The target is a DUF1413 domain-containing protein from Bacillota, and the sequence may cover just one domain of it. The binder, a nanobody, sits on a helical surface and the strands beside it.

Target: MKVNVDTSLNDLFNIATTTLQDVDQGEEFIVKDLFRGVEWKRIAKGNRTKLGSMFFAFANGEGNELIQPLGKTPQNQQIYKKL

Starting nanobody: QVQLQESGGGLVQPGGSLRLSCAASGFTFSDDFMYWVRQAPEKGLEWVSTISWDGDMTYYKDSVKGRFTVSRDNAKNTLYLQMNSLKPEDAAQYYCAKADPDKPGGRGSDPRWPYRGQGTQVTVSS

Predicted complex (target, then binder):
Amino acid sequence: MKVNVDTSLNDLFNIATTTLQDVDQGEEFIVKDLFRGVEWKRIAKGNRTKLGSMFFAFANGEGNELIQPLGKTPQNQQIYKKL
Amino acid sequence: QVQLQESGGGLVQPGGSLRLSCAASGFTFSDDFMYWVRQAPEKGLEWVSTISWDGDMTYYKDSVKGRFTVSRDNAKNTLYLQMNSLKPEDAAQYYCAKADPDKPGGRGSDPRWPYRGQGTQVTVSS
Repeated sequence: MKVNVDTSLNDLFNIATTTLQDVDQGEEFIVKDLFRGVEWKRIAKGNRTKLGSMFFAFANGEGNELIQPLGKTPQNQQIYKKL
Repeated sequence: QVQLQESGGGLVQPGGSLRLSCAASGFTFSDDFMYWVRQAPEKGLEWVSTISWDGDMTYYKDSVKGRFTVSRDNAKNTLYLQMNSLKPEDAAQYYCAKADPDKPGGRGSDPRWPYRGQGTQVTVSS
């Protein structure tokens, strides 16, 4: 799926969780890492914030056995570990 | 201070129904995702359901999908879990829960859900 400014929040979330399948056990990442650099630039700032909240909720809900929140970078980005 | 108080548990036969409620205070309820988690004797906390701040997105553990319905009333600061077709394996202490993005390690609790109430017991007798 091509990411552009019109890509829905649900589609962005599904892209992120699909990419998570390719993250190796023990790897640490932030949500931005689950997108290509050019894709991330296309996502509106408000949707990046909402996506971050959705991903945190996923980590504490459906995905609680797949990833673990670890804390934040100095730039206030939530870090996760693939379990 | 975040306060969560669960109610509505009880004893029910297999196939029965219960509706759990969670009264919330001490935070802006309408801004947060909310969770139902449960704990059977001598087991860890198990995620059951998630609901978005506005109620538009709901998620369920596979084993309860189609039987449980999570909802919220933001005007009353209340979270609900309607549990239908209850099975013996659903017996547990049920907690409503809130995550904290600023405290991912939790203190003295399961690090995943640092804020929970006292819970309400659901017992399913065979």

The structures here are modeled, and every verdict on binding is a prediction from those models, not a measurement. Numbering is sequential along each chain, without an antibody scheme.

At the start, nanobody residues Y35, A99, R112 and W113 gather around target N60, while CDR3 also reaches the strand at target L70 and K72. Each design changes the baseline, meaning the best nanobody so far.

## Design 1: Y35V

Y35V, in CDR1, is favored by the calculation. Tyrosine rests against target N60, whereas the smaller valine only grazes it. R112 also leaves that asparagine, but F33 gains target F56, T50 gains target A57, and P101 forms a backbone hydrogen bond with target G71. Removing the ring may let the surrounding surface settle closer. This becomes the baseline.

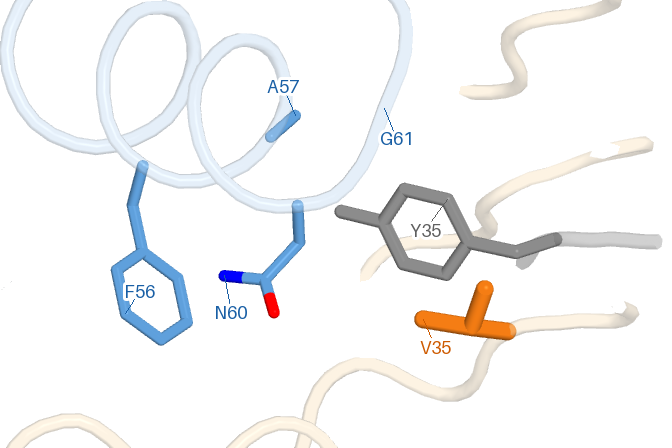
Y35V, with the old side chain in gray, the new one in orange, and target F56, A57, N60 and G61 in blue. Each close-up shows one of several predicted models, with close polar atoms joined by dashes; some don't hold up in repeat predictions, and the text doesn't count them.

## Design 2: R112H

With R112H in CDR3, computed binding goes down sharply. Arginine lies against target N64 and hydrogen-bonds to it; histidine bonds to its backbone and also touches target Q68. Elsewhere, the contacts of F33 with target S53 and T50 with target A57 vanish, as does P101's bond to target G71. The shorter side chain may fit only at their expense.

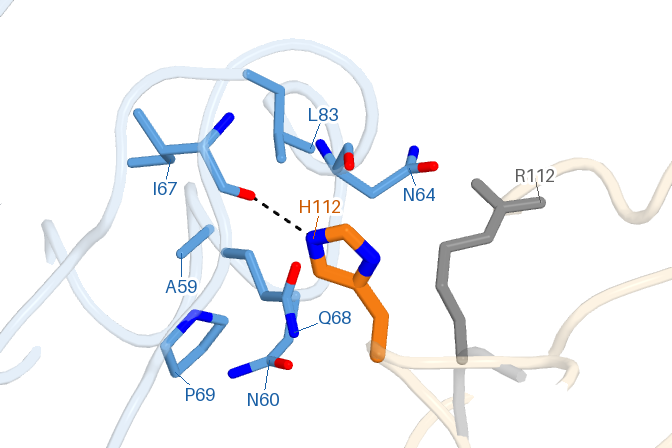
R112H near target N60, N64 and Q68.

## Design 3: F33K and R112S

Pairing F33K in CDR1 with R112S ranks worse. F33 covers target S53, F56 and A57, and R112 holds target N64. Neither replacement keeps a lasting contact, and the nanobody docks differently. Lysine seems ill suited to a largely nonpolar patch, and serine may be too short.

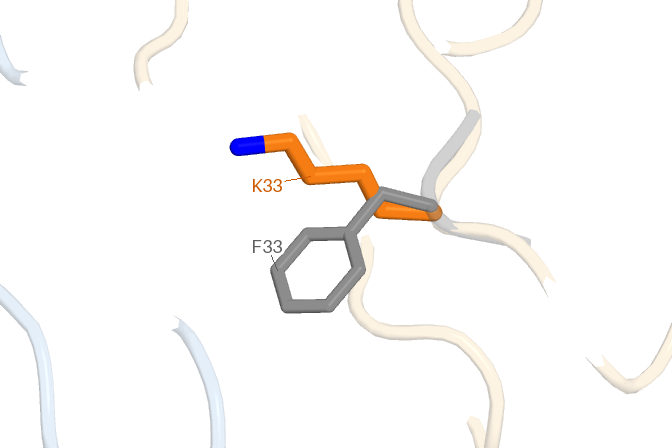
F33K, with the old binder laid onto the new pose and no target residue near enough to draw.

## Design 4: A99L and K103H

The CDR3 changes A99L and K103H are predicted to diminish binding. Leucine meets target F56 and N60 just as alanine does, while histidine loses lysine's faint touch on the strand. Although W53 and P104 pick up contacts, the three gained in design 1 disappear. Extra bulk at position 99 may prop the surfaces apart.

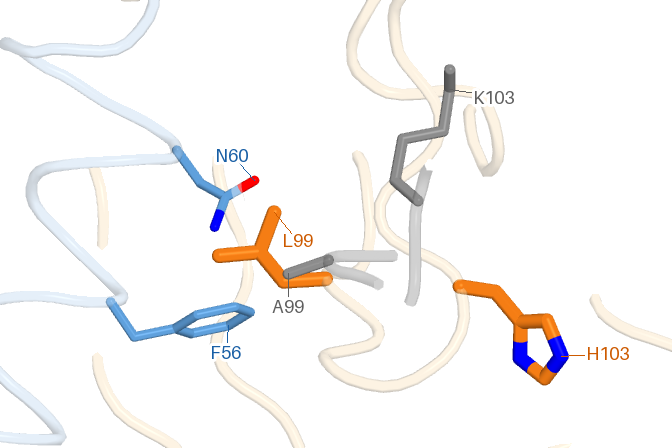
A99L and K103H, shown with target F56 and N60.

## Design 5: T50V and P111K

T50V in CDR2, together with P111K in CDR3, ranks far better. Valine keeps threonine's contact with target A57 and adds target N60, against which V35 now settles too. Exchanging a hydroxyl for a methyl plausibly improves this packing. Position 111 has no stable contact before or after, but losing proline could relax the loop, so the credit cannot be divided. Both changes enter the baseline.

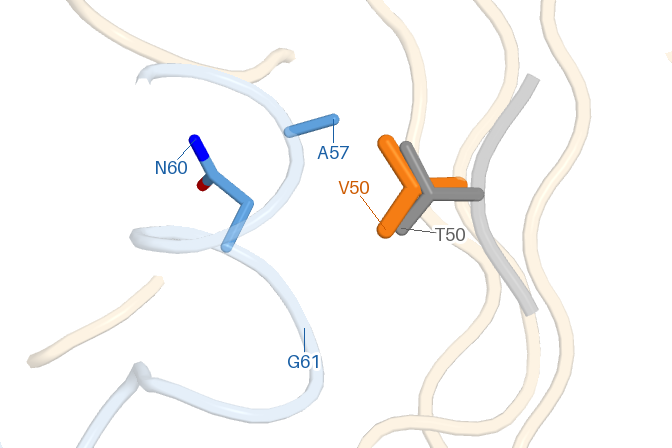
T50V beside target A57, N60 and G61.

## Design 6: R107P

The predicted effect of R107P, in CDR3, is negative. Neither residue engages the target consistently, and R112 actually gains a hydrogen bond to the backbone of target N64. The contacts do not explain this result.

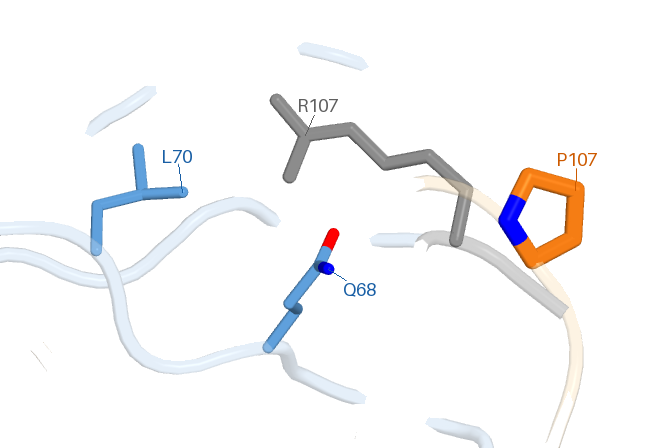
R107P, shown with target Q68 and L70.

## Design 7: D102P and R112Y

The calculation disfavors D102P with R112Y, both in CDR3. Tyrosine bonds to the backbone of target N64 but cannot replace arginine's salt bridge with target E65. Position 102 only skims the strand either way, yet neighboring P101 trades its hydrogen bonds to target G71 and Q78 for packing on target P69 and L70. Consecutive prolines may restrict the backbone too much.

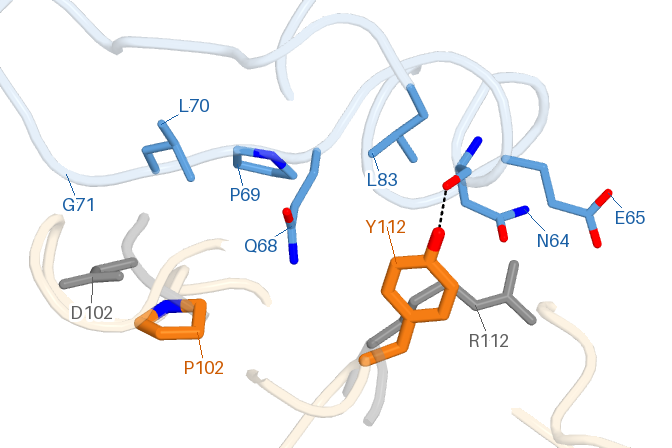
R112Y and D102P near target N64, E65, P69, L70 and G71.

## Design 8: W113Q

Computed binding drops steeply with W113Q in CDR3. Tryptophan hydrogen-bonds to target N60 and lies across both it and target N64. With glutamine, the model finds no reliable placement for the nanobody. Glutamine can also donate a hydrogen bond, which suggests that the broad ring matters.

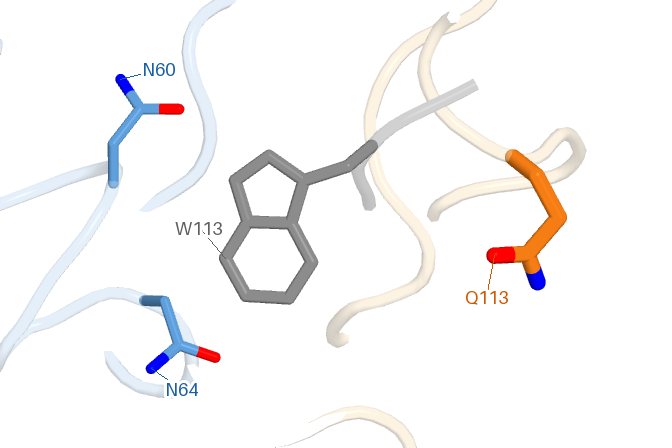
W113Q laid onto the earlier pose, beside target N60 and N64.

## Design 9: V50T and Y59W

The CDR2 pair V50T and Y59W is strongly disfavored by the calculation. V50 and Y59 both press on target A57, whereas their replacements barely reach the target. The pose shifts, and despite new CDR3 contacts, F33 loses target F56, V35 loses target N60, and M57 loses target S53. Added polarity, added bulk or both could be responsible.

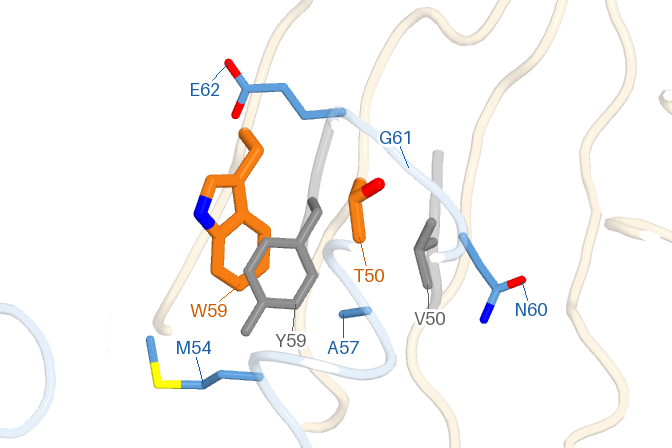
V50T and Y59W near target M54, A57, N60 and E62.

## Design 10: G106D and R107P

Together, G106D and R107P in CDR3 are predicted to boost binding. Aspartate gives up glycine's backbone hydrogen bond to target Q68, but proline now nestles against target Q68 and L83. D102 gains target G71, and P104 gains target P69.

R107P alone ranks worse on this same baseline, so G106D makes the difference when proline is present. Having no steady contact itself, aspartate probably acts through loop shape. Both changes are carried forward.

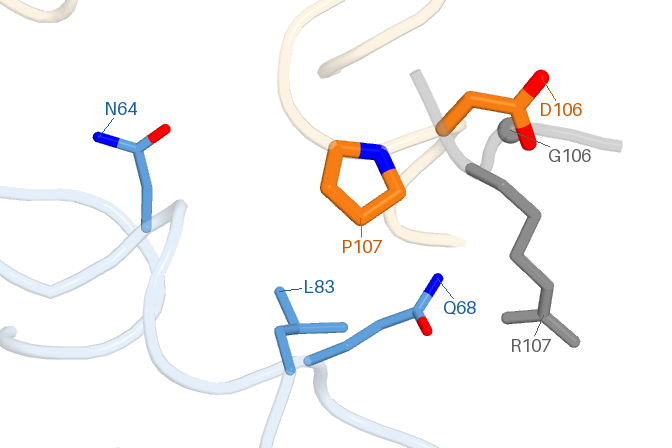
R107P and G106D near target N64, Q68 and L83, with the old binder laid onto the new pose.

## Design 11: P104V

P104V, in CDR3, ranks worse. Proline contacts target Q68 and P69; valine contacts target Q68 and L70, and P107 loses its hold on that glutamine. The rigid ring at 104 may help position the rest of the loop.

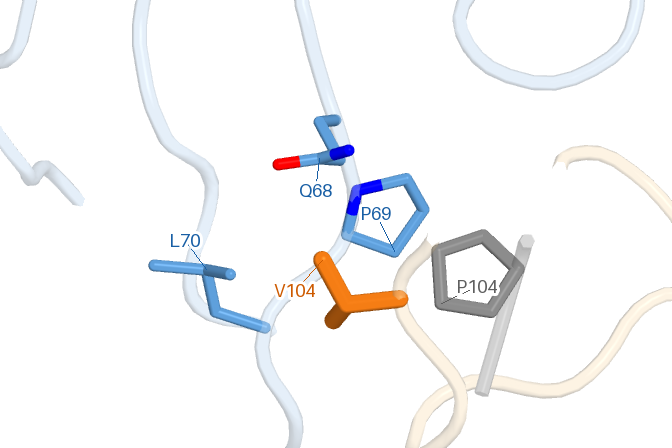
P104V beside target Q68, P69 and L70.

## Design 12: G108H

G108H, also in CDR3, lowers computed binding. Glycine brushes target E65, while histidine finds no steady partner. R112 gains packing against target N64, but W113 loses its packing against target N60. The loop may need glycine's flexibility here.

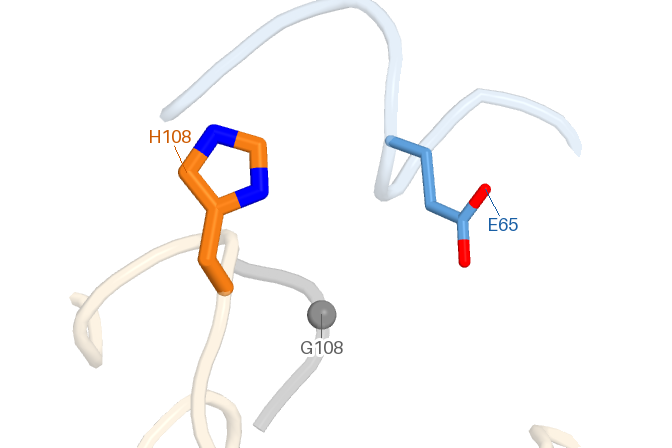
G108H, shown with target E65.

## Design 13: P107R and K111R

For P107R with K111R, the predicted effect is negative. Proline's contacts with target Q68 and L83 go unreplaced, and position 111 stays out of contact. R112 gains packing on target N64 but loses a hydrogen bond to the backbone of target A59. Losing proline is the more visible cause, though it is not isolated.

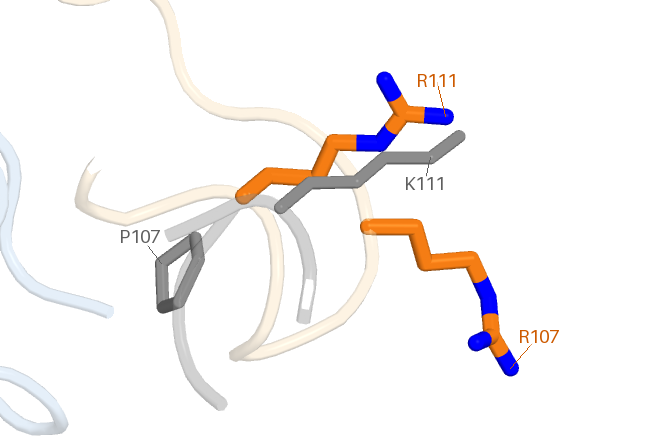
P107R and K111R, with the old binder laid onto the new pose and no target residue within drawing range.

## Design 14: V35F and A99G

Combining V35F and A99G ranks far worse. In the baseline, V35 meets target N60 and A99 meets target F56; the variant has no dependable pose. Phenylalanine may bring back the crowding suspected for tyrosine, while glycine removes a small packing group and may loosen CDR3.

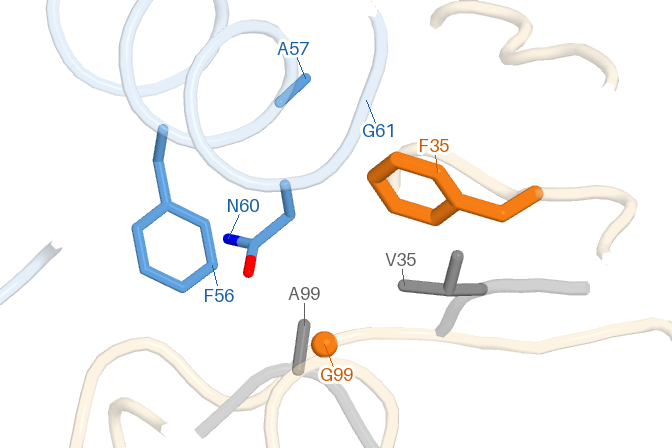
V35F and A99G, shown with target F56, A57, N60 and G61.

## Design 15: V50I and M57F

V50I and M57F, both in CDR2, are predicted to diminish binding greatly. V50 fits against target A57 and N60, and flexible M57 runs along target K50, S53 and M54. The variant cannot be placed with confidence. Both replacements are still hydrophobic, so size or shape is the likelier problem.

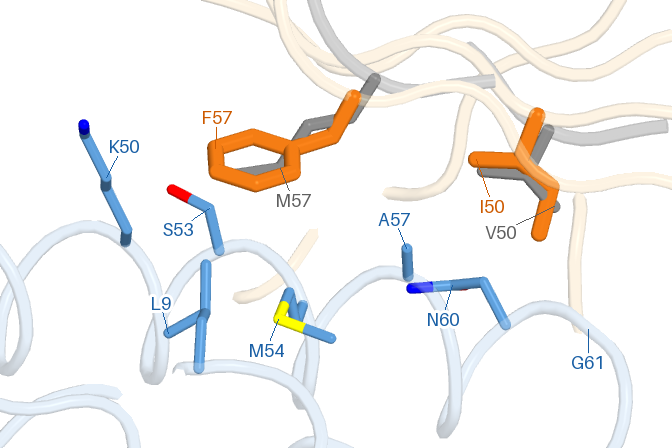
M57F and V50I, shown with target K50, S53, M54, A57 and N60.

## Design 16: F33L and Y59N

Computed binding falls a long way with F33L and Y59N. Leucine keeps target F56 and A57 but exchanges target S53 for N60. Asparagine gives up tyrosine's contact with target A57, and V50, M57 and D102 each lose a contact too. The two aromatic rings probably cover the helix better than these smaller groups.

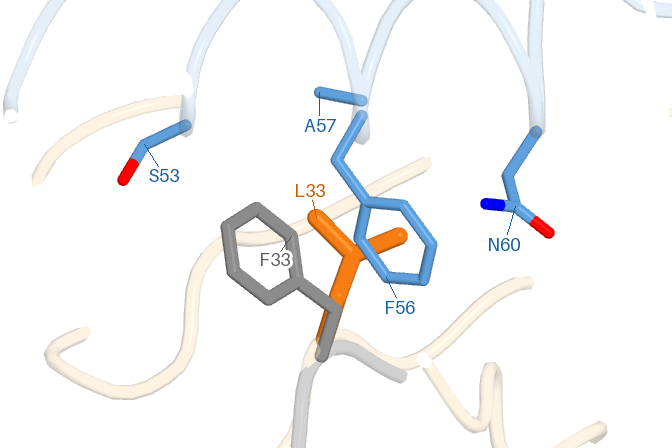
F33L beside target S53, F56, A57 and N60.

## Design 17: P107I and W113F

The calculation heavily disfavors P107I with W113F. Isoleucine loses target L83 and scarcely reaches target Q68. Phenylalanine still touches target N60, but it lacks tryptophan's ring NH for the hydrogen bond and misses target N64. Aromatic character alone may be insufficient, although either change could contribute.

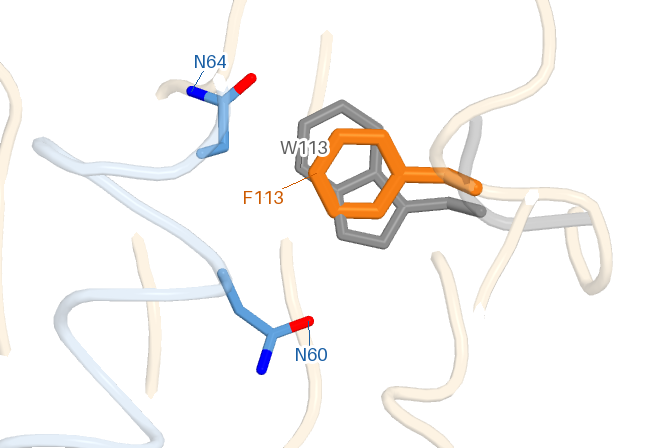
W113F beside target N60 and N64.

## Design 18: F33I and P101W

F33I with P101W has a strongly negative predicted effect. Isoleucine loses target S53. Tryptophan keeps target F56 and the backbone bond to target G71, and even reaches target K72, but the bond to target Q78 is gone. P104 and P107 both slip off target Q68, suggesting that the larger ring may displace the loop.

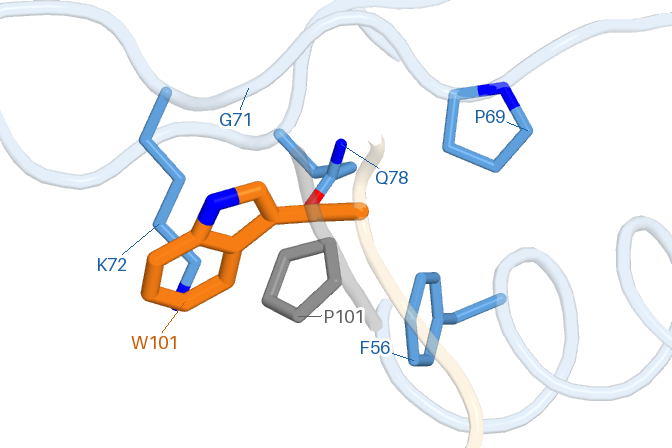
P101W among target F56, P69, G71, K72 and Q78.

## What the target wants

Design 10 is the best overall and ranks far better than the start, with a confidently modeled interface. It carries Y35V, T50V, G106D, R107P and P111K.

Final nanobody: QVQLQESGGGLVQPGGSLRLSCAASGFTFSDDFMVWVRQAPEKGLEWVSVISWDGDMTYYKDSVKGRFTVSRDNAKNTLYLQMNSLKPEDAAQYYCAKADPDKPGDPGSDKRWPYRGQGTQVTVSS

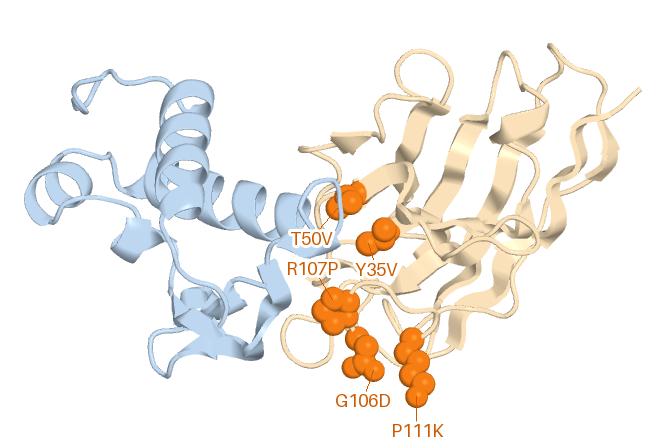
The final complex, with the target in pale blue, the nanobody in pale orange, and side chains that differ from the start as orange spheres.

On the helical surface, the predictions favor small nonpolar side chains flanked by larger ones. Nanobody V35, V50 and A99 fit around target F56, A57 and N60, while aromatic F33 and Y59 and flexible M57 extend the cover. W113 supplies both a broad ring and a hydrogen bond at target N60. Position 112 appears to suit long, positively charged arginine, since every design replacing it ranks worse.

Along the strands, the predictions favor a well-shaped CDR3. P101 makes backbone hydrogen bonds to target G71 and Q78, P104 and P107 rest against target Q68, and glycine is preferred to histidine at 108. Proline at 107 is favored only in the company of D106.

The calculations argue against extra bulk at nanobody positions 35, 50, 99 and 101, against polarity at 50, and against giving up the rings of F33, Y59 or W113. Much of that evidence comes from paired changes, so it is firmest for the positions tested alone: a compact valine at 35 and tryptophan at 113.